Side-chain chemistry of a minibinder against a bacterial ASCH domain

The target, a bacterial ASCH domain-containing protein, posed the problem of matching charged, nonpolar and backbone groups within a single site. A binder had to cover nonpolar surface here while compensating for the water it stripped from polar neighbors. All structures described here are computed models of target and binder, and all binding outcomes are computational predictions, not measurements.

Target sequence: MKALSIRQPWAWLILRPDLAGSGRAAAIAAGMLKDIENRSWPTKVRGRVLIHASTSMTRAEYEAAQDPLWSVGGPTIELPPFDQLQRGGIVGVATIDECVHPVDRASRWHMDGAFGFHLVDAKPLPFVACKGALNFFDVPPDVAAQLRQMHELGAI

Starting binder sequence: MSPEERQEAVDELIREAQQEYFYFLNYNAARASGGGDDGDDSPEAREARAPGPLEPGSEEAKEFDEEEYRQFREMKAEFYRRLEEILQ

Structure prediction before any mutation:
Amino acid sequence: MKALSIRQPWAWLILRPDLAGSGRAAAIAAGMLKDIENRSWPTKVRGRVLIHASTSMTRAEYEAAQDPLWSVGGPTIELPPFDQLQRGGIVGVATIDECVHPVDRASRWHMDGAFGFHLVDAKPLPFVACKGALNFFDVPPDVAAQLRQMHELGAI
Amino acid sequence: MSPEERQEAVDELIREAQQEYFYFLNYNAARASGGGDDGDDSPEAREARAPGPLEPGSEEAKEFDEEEYRQFREMKAEFYRRLEEILQ
Repeated sequence: MKALSIRQPWAWLILRPDLAGSGRAAAIAAGMLKDIENRSWPTKVRGRVLIHASTSMTRAEYEAAQDPLWSVGGPTIELPPFDQLQRGGIVGVATIDECVHPVDRASRWHMDGAFGFHLVDAKPLPFVACKGALNFFDVPPDVAAQLRQMHELGAI
Repeated sequence: MSPEERQEAVDELIREAQQEYFYFLNYNAARASGGGDDGDDSPEAREARAPGPLEPGSEEAKEFDEEEYRQFREMKAEFYRRLEEILQ
């Protein structure tokens, strides 16, 4: 099962574990969940991928994510406290259905000059500690087993 | 300036800021993380990761974080200064 390391707070903005039910559905419809992962490189990877939250986060990243007008042209988003953002493990899952070329960007979350991995059906998962890697990577068998067990027991 | 010209100027300013912001954050995030789990393999990220991560808690790491944040705040202040000029 493939995973992608994404830095906080951007992973939180994709997953929005604070939202559930009809409120989450409304937020998705309003474009309030981050639906583009911005990279300087394209990918042919498609389908379901695990979201790994990278180990570190800078103060600049934390502040920037709260000011979408400056970065994405939208309203200010209230993040959880800096220390409460989960890092260094699997935090969710999403589907990559397209890699959008910089000249075709349309989402407010797609930054100018970047390739955009378009994300749909994002779902937060219980945290599973895991090393990350560059690019898409396979999670270790013990991590995959934990995720599979959680799904089978209905914990996720 | 017409409302349409003003909106175009705002859109251009946002586009420029997004590109500068993307560069700045990716470069500094790669530097701060020491590589390996940031998922970015761009030339900028590779350059930032060598010579390796800053030692946590060191004086060098504190100075890097303070300088990075100062530069970020300056970029943000310039963006809003230019935005205010357009909206006058």

The 88-residue binder met the target through its first helix, its third helix and a glycine-rich loop. Both helices reached target A60 and W70, and the third also formed salt bridges with target R59, E63 and D67. The loop made hydrogen bonds to target residues including R39, S54 and T55. Each variant was made from the working design, meaning the best design so far, and compared with it. All substitutions were in the binder.

A32→M + L83→P gave far lower predicted affinity. Binder A32, in the first helix, had no consistent partner, and L83, in the third, only grazed target L69. The variant could not be placed reliably on the target. Proline may have disrupted the third helix, since it lacks a backbone hydrogen-bond donor, but its effect was not separated from that of the methionine.

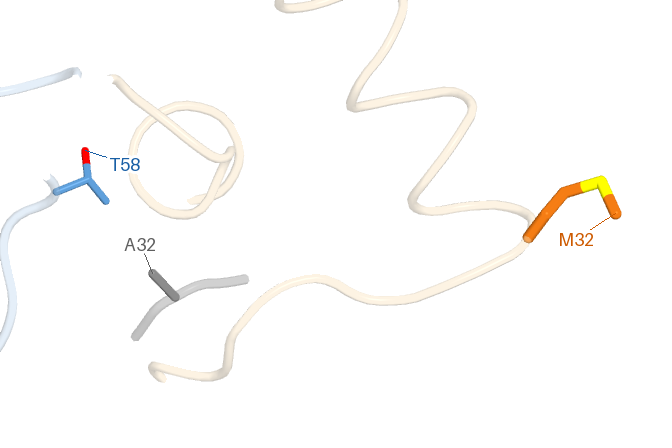
A32→M near target T58, laid onto the earlier design's pose, with the old side chain gray, the new one orange and target residues blue. Here and below, any dashes link polar atoms that lie close in one sampled model; the description keeps to bonds found in a majority of the models.

R73→K left predicted affinity about the same, and arginine stayed. Either side chain formed a salt bridge from the third helix to target E63, suggesting that the two positive groups served similarly. Binder M75 lost its contact with target W70 at no evident net cost.

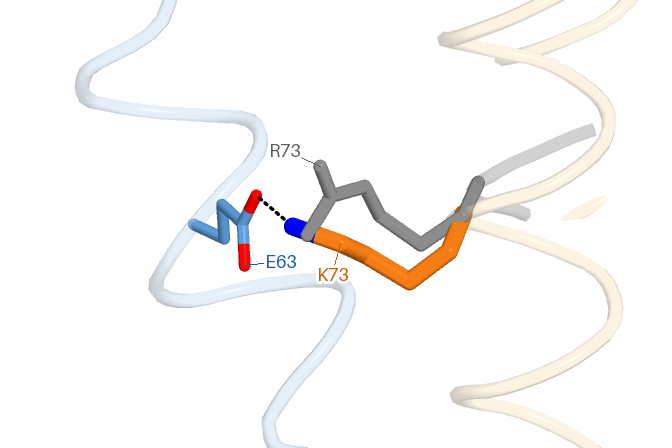
R73→K beside target E63.

With F72→K + M75→V, predicted affinity was far lower. In the third helix, binder F72 had rested against target A60, E63, A64 and W70, and binder M75 against the same tryptophan. No dependable complex emerged for the variant. Lysine plausibly put a charge where nonpolar packing was needed, although the shorter, less helix-friendly valine may have contributed.

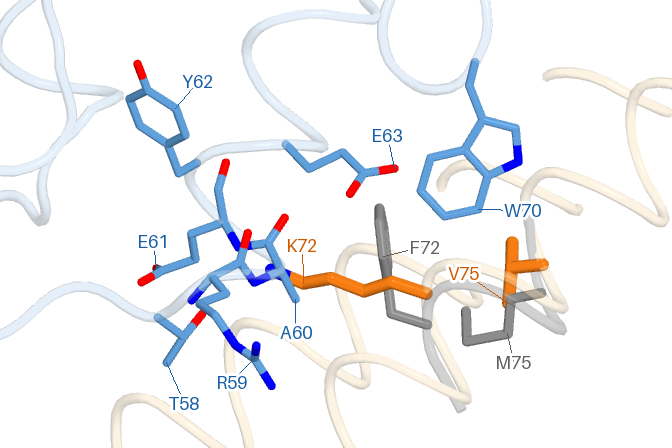
F72→K + M75→V laid onto the earlier design's pose, near target A60, E63 and W70.

E66→K + Y80→E lowered predicted affinity. Both positions lay in the third helix, where E66 had brushed target R59 and Y80 had hydrogen-bonded to target D67. Each substitution would bring like charges together, so repulsion is a reasonable inference, but the variant's placement was too uncertain to show it.

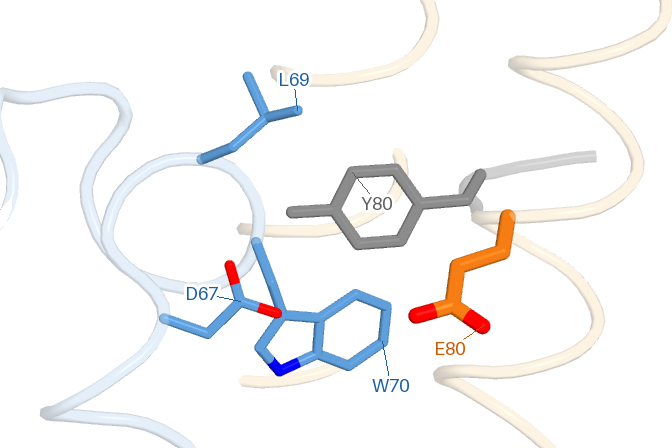
Y80→E with target D67, L69 and W70.

Predicted affinity was far lower for G39→F + F72→L. The backbone of binder G39, in the loop, had hydrogen-bonded to target R39, and the variant gave no trustworthy arrangement for comparison. Phenylalanine may have restricted the loop's shape, while leucine may have covered less of the patch between target A60 and W70. Either could account for the loss.

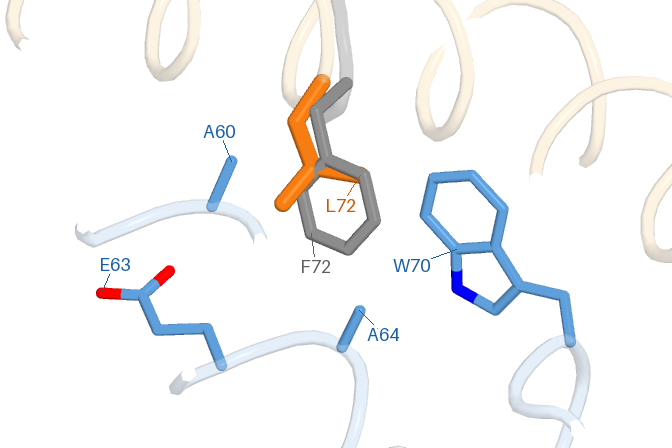
F72→L among target A60, E63, A64 and W70.

L25→F + A29→E made little difference to predicted affinity and was not kept. In the first helix, F25 retained the leucine's contacts with target A60 and E61 and also reached A64. Binder E29 added a salt bridge to target R7, which alanine had simply rested against. Elsewhere, binder I14 met target V72, but binder F72 lost target W70, so gains and losses may have canceled.

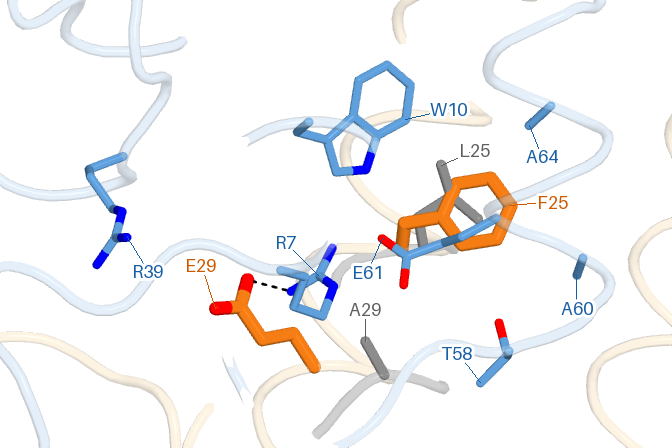
L25→F + A29→E with target R7, A60, E61 and A64.

Y21→A + Y69→L gave far higher predicted affinity and became the working design. In the first helix, Y21 had touched target W10, A64, W70 and S71, and alanine kept only the last two. In the third helix, binder L69 gave up the tyrosine's hydrogen bond to target E63, stayed against target R59 and E63, and added A60. Binder Q18 also gained a hydrogen bond to the backbone of target L69. Removing two bulky rings may have let the helices seat better, though neither substitution was tested alone.

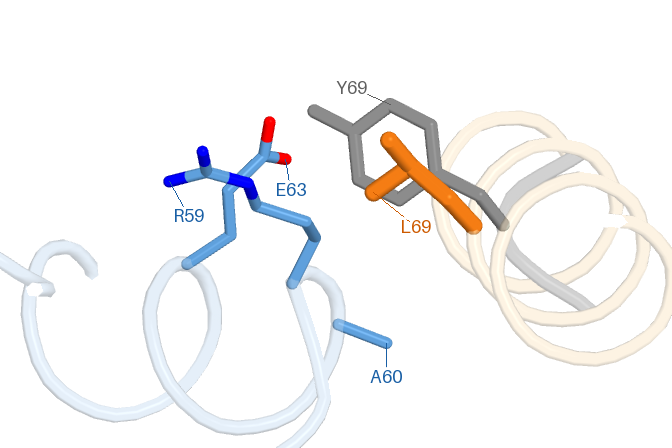
Y69→L with target R59, A60 and E63.

For Q18→F + G39→V, predicted affinity was far lower. Besides its hydrogen bond, binder Q18 in the first helix had lain against target W70, S71 and M111. Phenylalanine cannot replace that side-chain bond, and a branched valine could strain the loop where it met target R39. Both explanations are tentative because the model found no convincing fit.

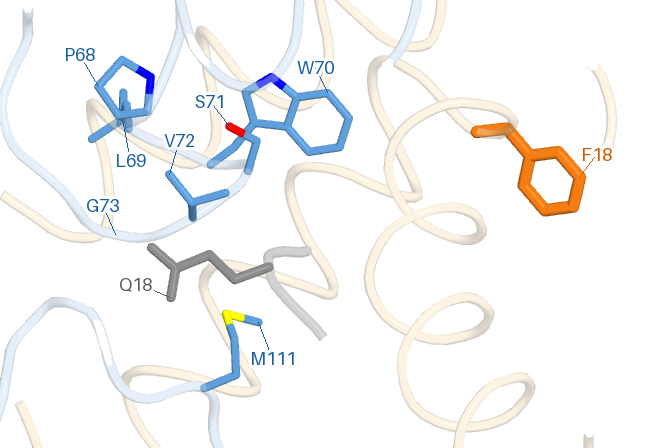
Q18→F laid onto the earlier design's pose, near target L69, W70, S71 and M111.

D40→E left predicted affinity essentially unchanged and was not carried forward. The loop aspartate had made only glancing contact with target R39, S40, W41 and L134. The longer glutamate kept the charge and settled against target W41, without an apparent net benefit.

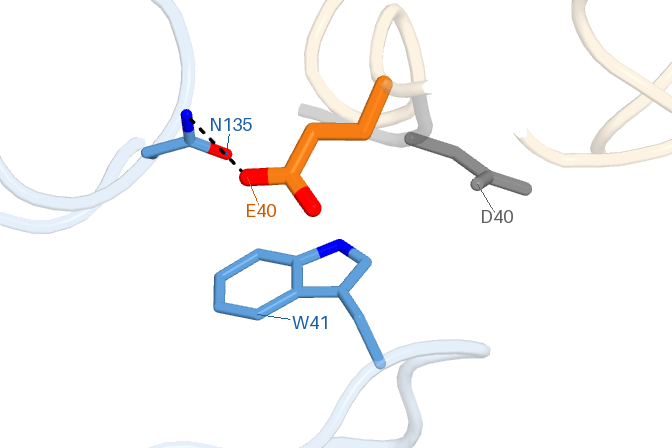
D40→E near target W41 and N135, with the old binder laid onto the new pose.

Q19→M raised predicted affinity and joined the working design. This first-helix glutamine had hydrogen-bonded to the backbone of target D112, whereas methionine lay against that residue. A hydrogen bond does not always repay the cost of removing water from an amide, and a flexible nonpolar side chain may have been the better trade here.

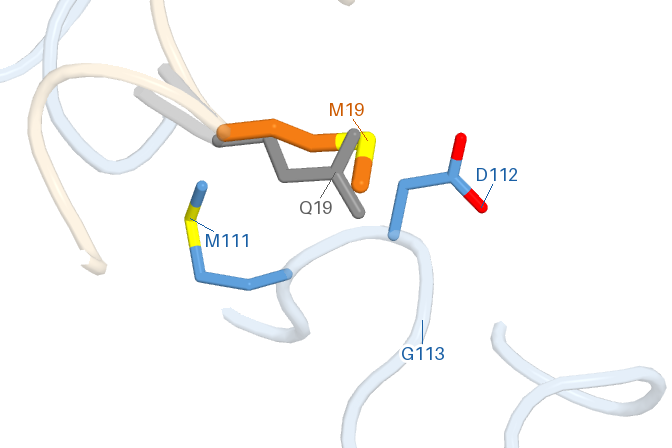
Q19→M beside target M111, D112 and G113.

Predicted affinity was lower with F22→G + D40→S. Binder F22, in the first helix, had covered target N38 and M111, and glycine scarcely reached the latter. The new loop serine hydrogen-bonded to target S40, and binder I14 met target L69. However, binder Q18 lost target M111, and binder D37 lost both its packing and its backbone hydrogen bond with target S54. Removing the ring and loosening the helix probably outweighed the gains, though the serine's share is unknown.

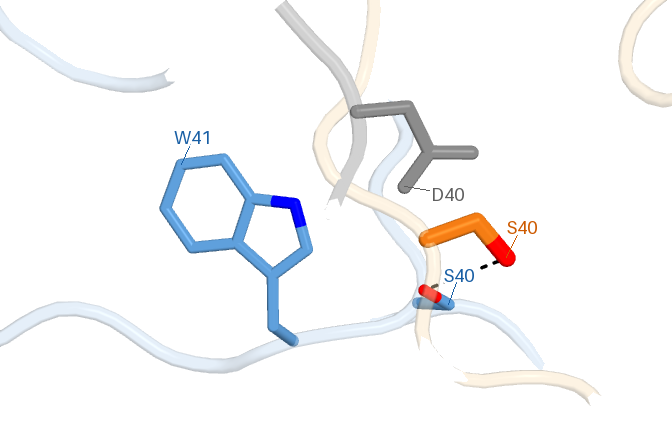
D40→S near target S40 and W41, with the old binder laid onto the new pose.

Q18→D + G39→A resulted in far lower predicted affinity. In this working design, binder Q18 had hydrogen-bonded to the backbone of target L69 and made a backbone-to-backbone bond with target W70. Aspartate, shorter and lacking a side-chain donor, kept only the contact with target M111. Binder A39 lost the bond to target R39 and just grazed target L134, while binder Y80 lost its bond to target D67. The decline may reflect these missing hydrogen bonds together.

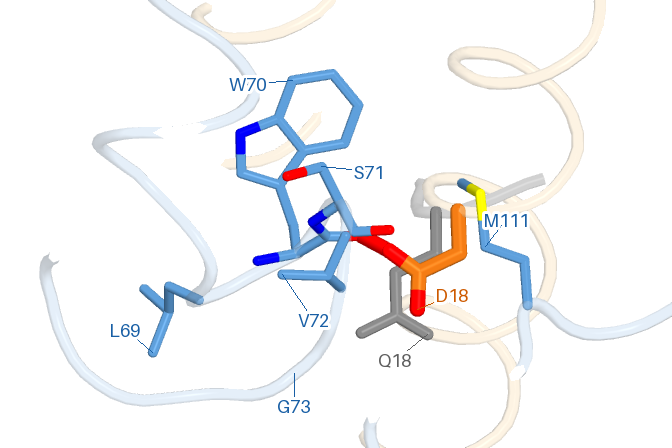
Q18→D with target L69, W70, S71 and M111.

With Q18→Y + A29→Q, predicted affinity was again far lower, and the binder had no well-defined position. Tyrosine can donate a hydrogen bond, but its hydroxyl sits beyond a rigid ring and probably could not stand in for the glutamine amide. The effect of the new glutamine at position 29, where alanine had touched target R7, was not isolated.

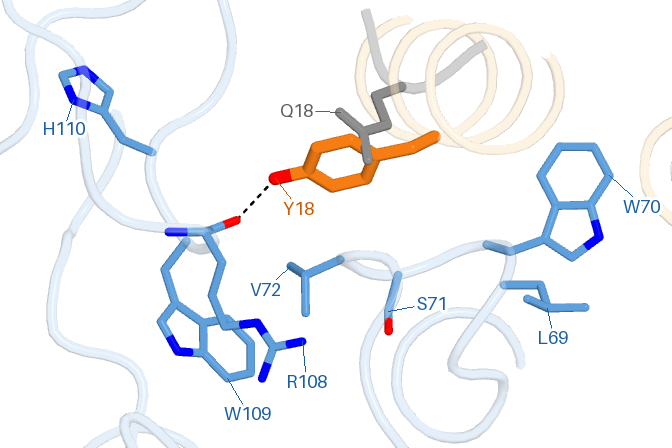
Q18→Y with target L69, W70, S71 and W109.

Q18→F alone gave far lower predicted affinity. The complex could not be modeled with confidence even with binder G39 intact, so changing position 18 was sufficient for a large loss. The ring's bulk, its inability to hydrogen-bond to the backbone of target L69, or both could be responsible.

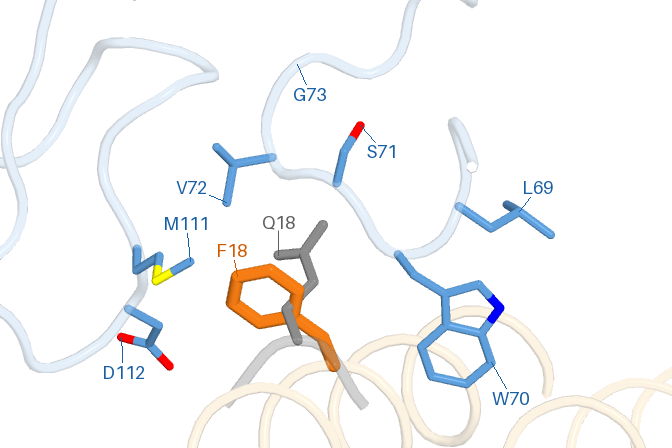
Q18→F with target L69, W70, M111 and D112.

Q18→M also made predicted affinity far lower. Methionine, close to glutamine in size, still fitted against target L69, W70 and M111, but both hydrogen bonds to the target backbone disappeared. Together with the aspartate and aromatic variants, this suggested that position 18 needed a donor with glutamine's reach. The same exchange had helped at neighboring position 19, showing how local such preferences can be.

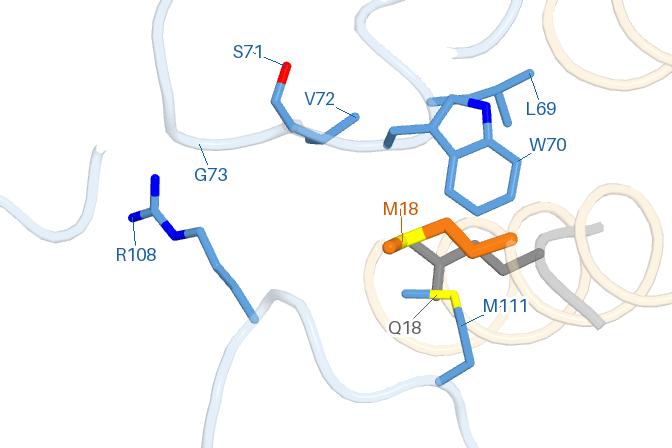
Q18→M with target L69, W70, S71 and M111.

Predicted affinity was far lower after F72→E, with no reliable binding arrangement. Glutamate would remove the aromatic surface facing target A60, A64 and W70 and place a negative charge near target E63. This single substitution supported a need for the ring, consistent with the earlier paired variants carrying lysine or leucine there.

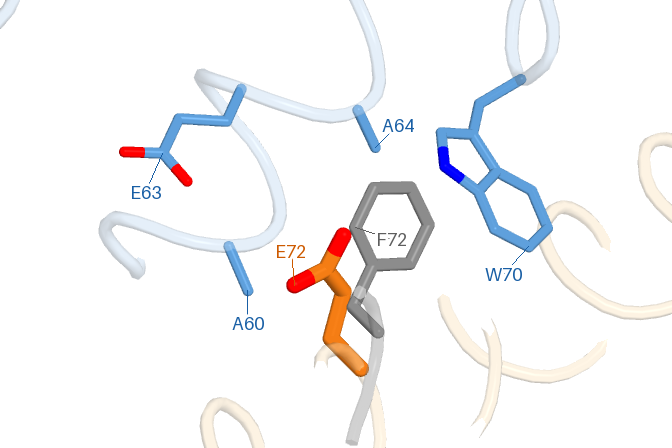
F72→E among target A60, E63, A64 and W70.

A21→E + G39→A lowered predicted affinity. Binder E21 touched target L69 in place of the alanine's partners, W70 and S71. Binder A39 again lacked the backbone bond to target R39, this time lightly touching target R7. A long, charged side chain may have fitted poorly at position 21, and the loop may have preferred glycine, but the two effects could not be separated.

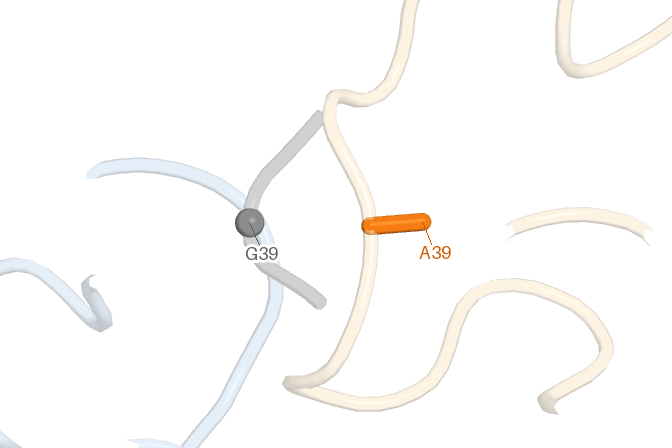
G39→A with the old binder laid onto the new pose and no target residue close enough to be drawn.

N26→R + E68→V gave higher predicted affinity and was kept. In the first helix, N26 had lacked a steady partner, whereas the longer arginine hydrogen-bonded to the backbone of target N38. In the third, E68 had lain against target T58 and A60, and valine only skimmed A60. Binder D37 gained packing with target A133, as did binder R73 with target E63, while binder Q18 lost target M111 and binder Y80 lost its bond to target D67. The new hydrogen bond or the removal of an acid near an acidic target helix could each have helped.

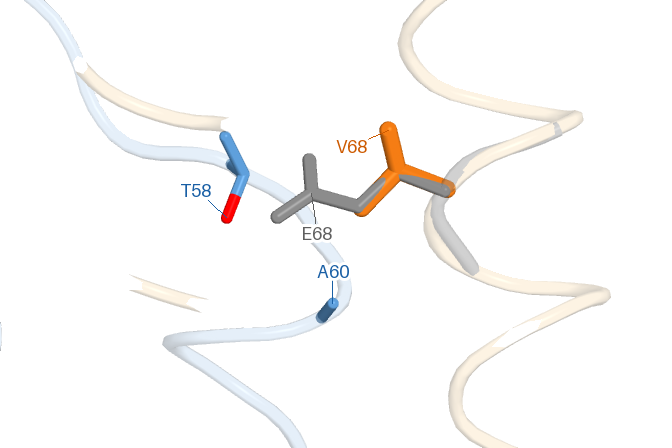
E68→V beside target T58 and A60.

The best design overall carried Q19→M + Y21→A + N26→R + E68→V + Y69→L. Its predicted affinity was far higher than that of the start, and its interface was modeled with confidence.

Final binder sequence: MSPEERQEAVDELIREAQMEAFYFLRYNAARASGGGDDGDDSPEAREARAPGPLEPGSEEAKEFDEEVLRQFREMKAEFYRRLEEILQ

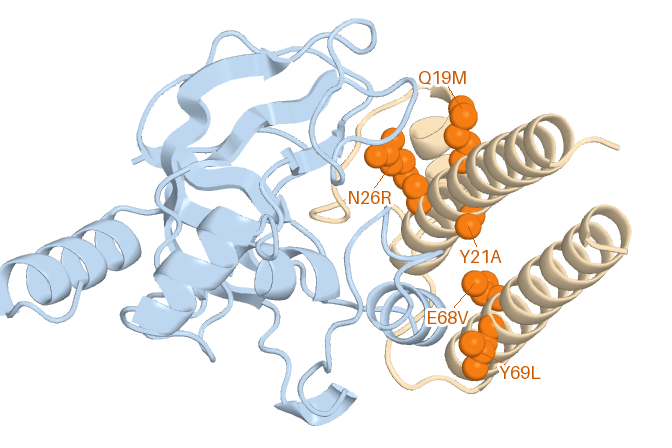
The final complex, with the target pale blue, the binder pale orange and side chains that differ from the start as orange spheres.

The predictions favored a binder that surrounded target W70 with nonpolar groups while hydrogen-bonding to the nearby backbone. The clearest requirements were glutamine at binder position 18, bonded to the backbone of target L69, and phenylalanine at 72, covering target A60, E63, A64 and W70. Methionine was preferred to glutamine at 19. A small alanine at 21 with leucine at 69, and a long arginine at 26 with valine at 68, were supported only as pairs. Paired variants also argued for keeping an aromatic ring at 22 and glycine at 39.

Around this core, the favored design matched charges, with binder D65 and E66 facing target R59 and binder R73 and K76 facing target E63. Its loop aspartates, D37 and D40, hydrogen-bonded around target T55 and S40. Adding contacts did not by itself raise predicted affinity. The predictions weighed most clearly against nonpolar residues at 18 and an acid at 72, and less directly against proline or glycine substitutions in the contact helices, any side chain at 39, and like charges opposite target R59 and D67.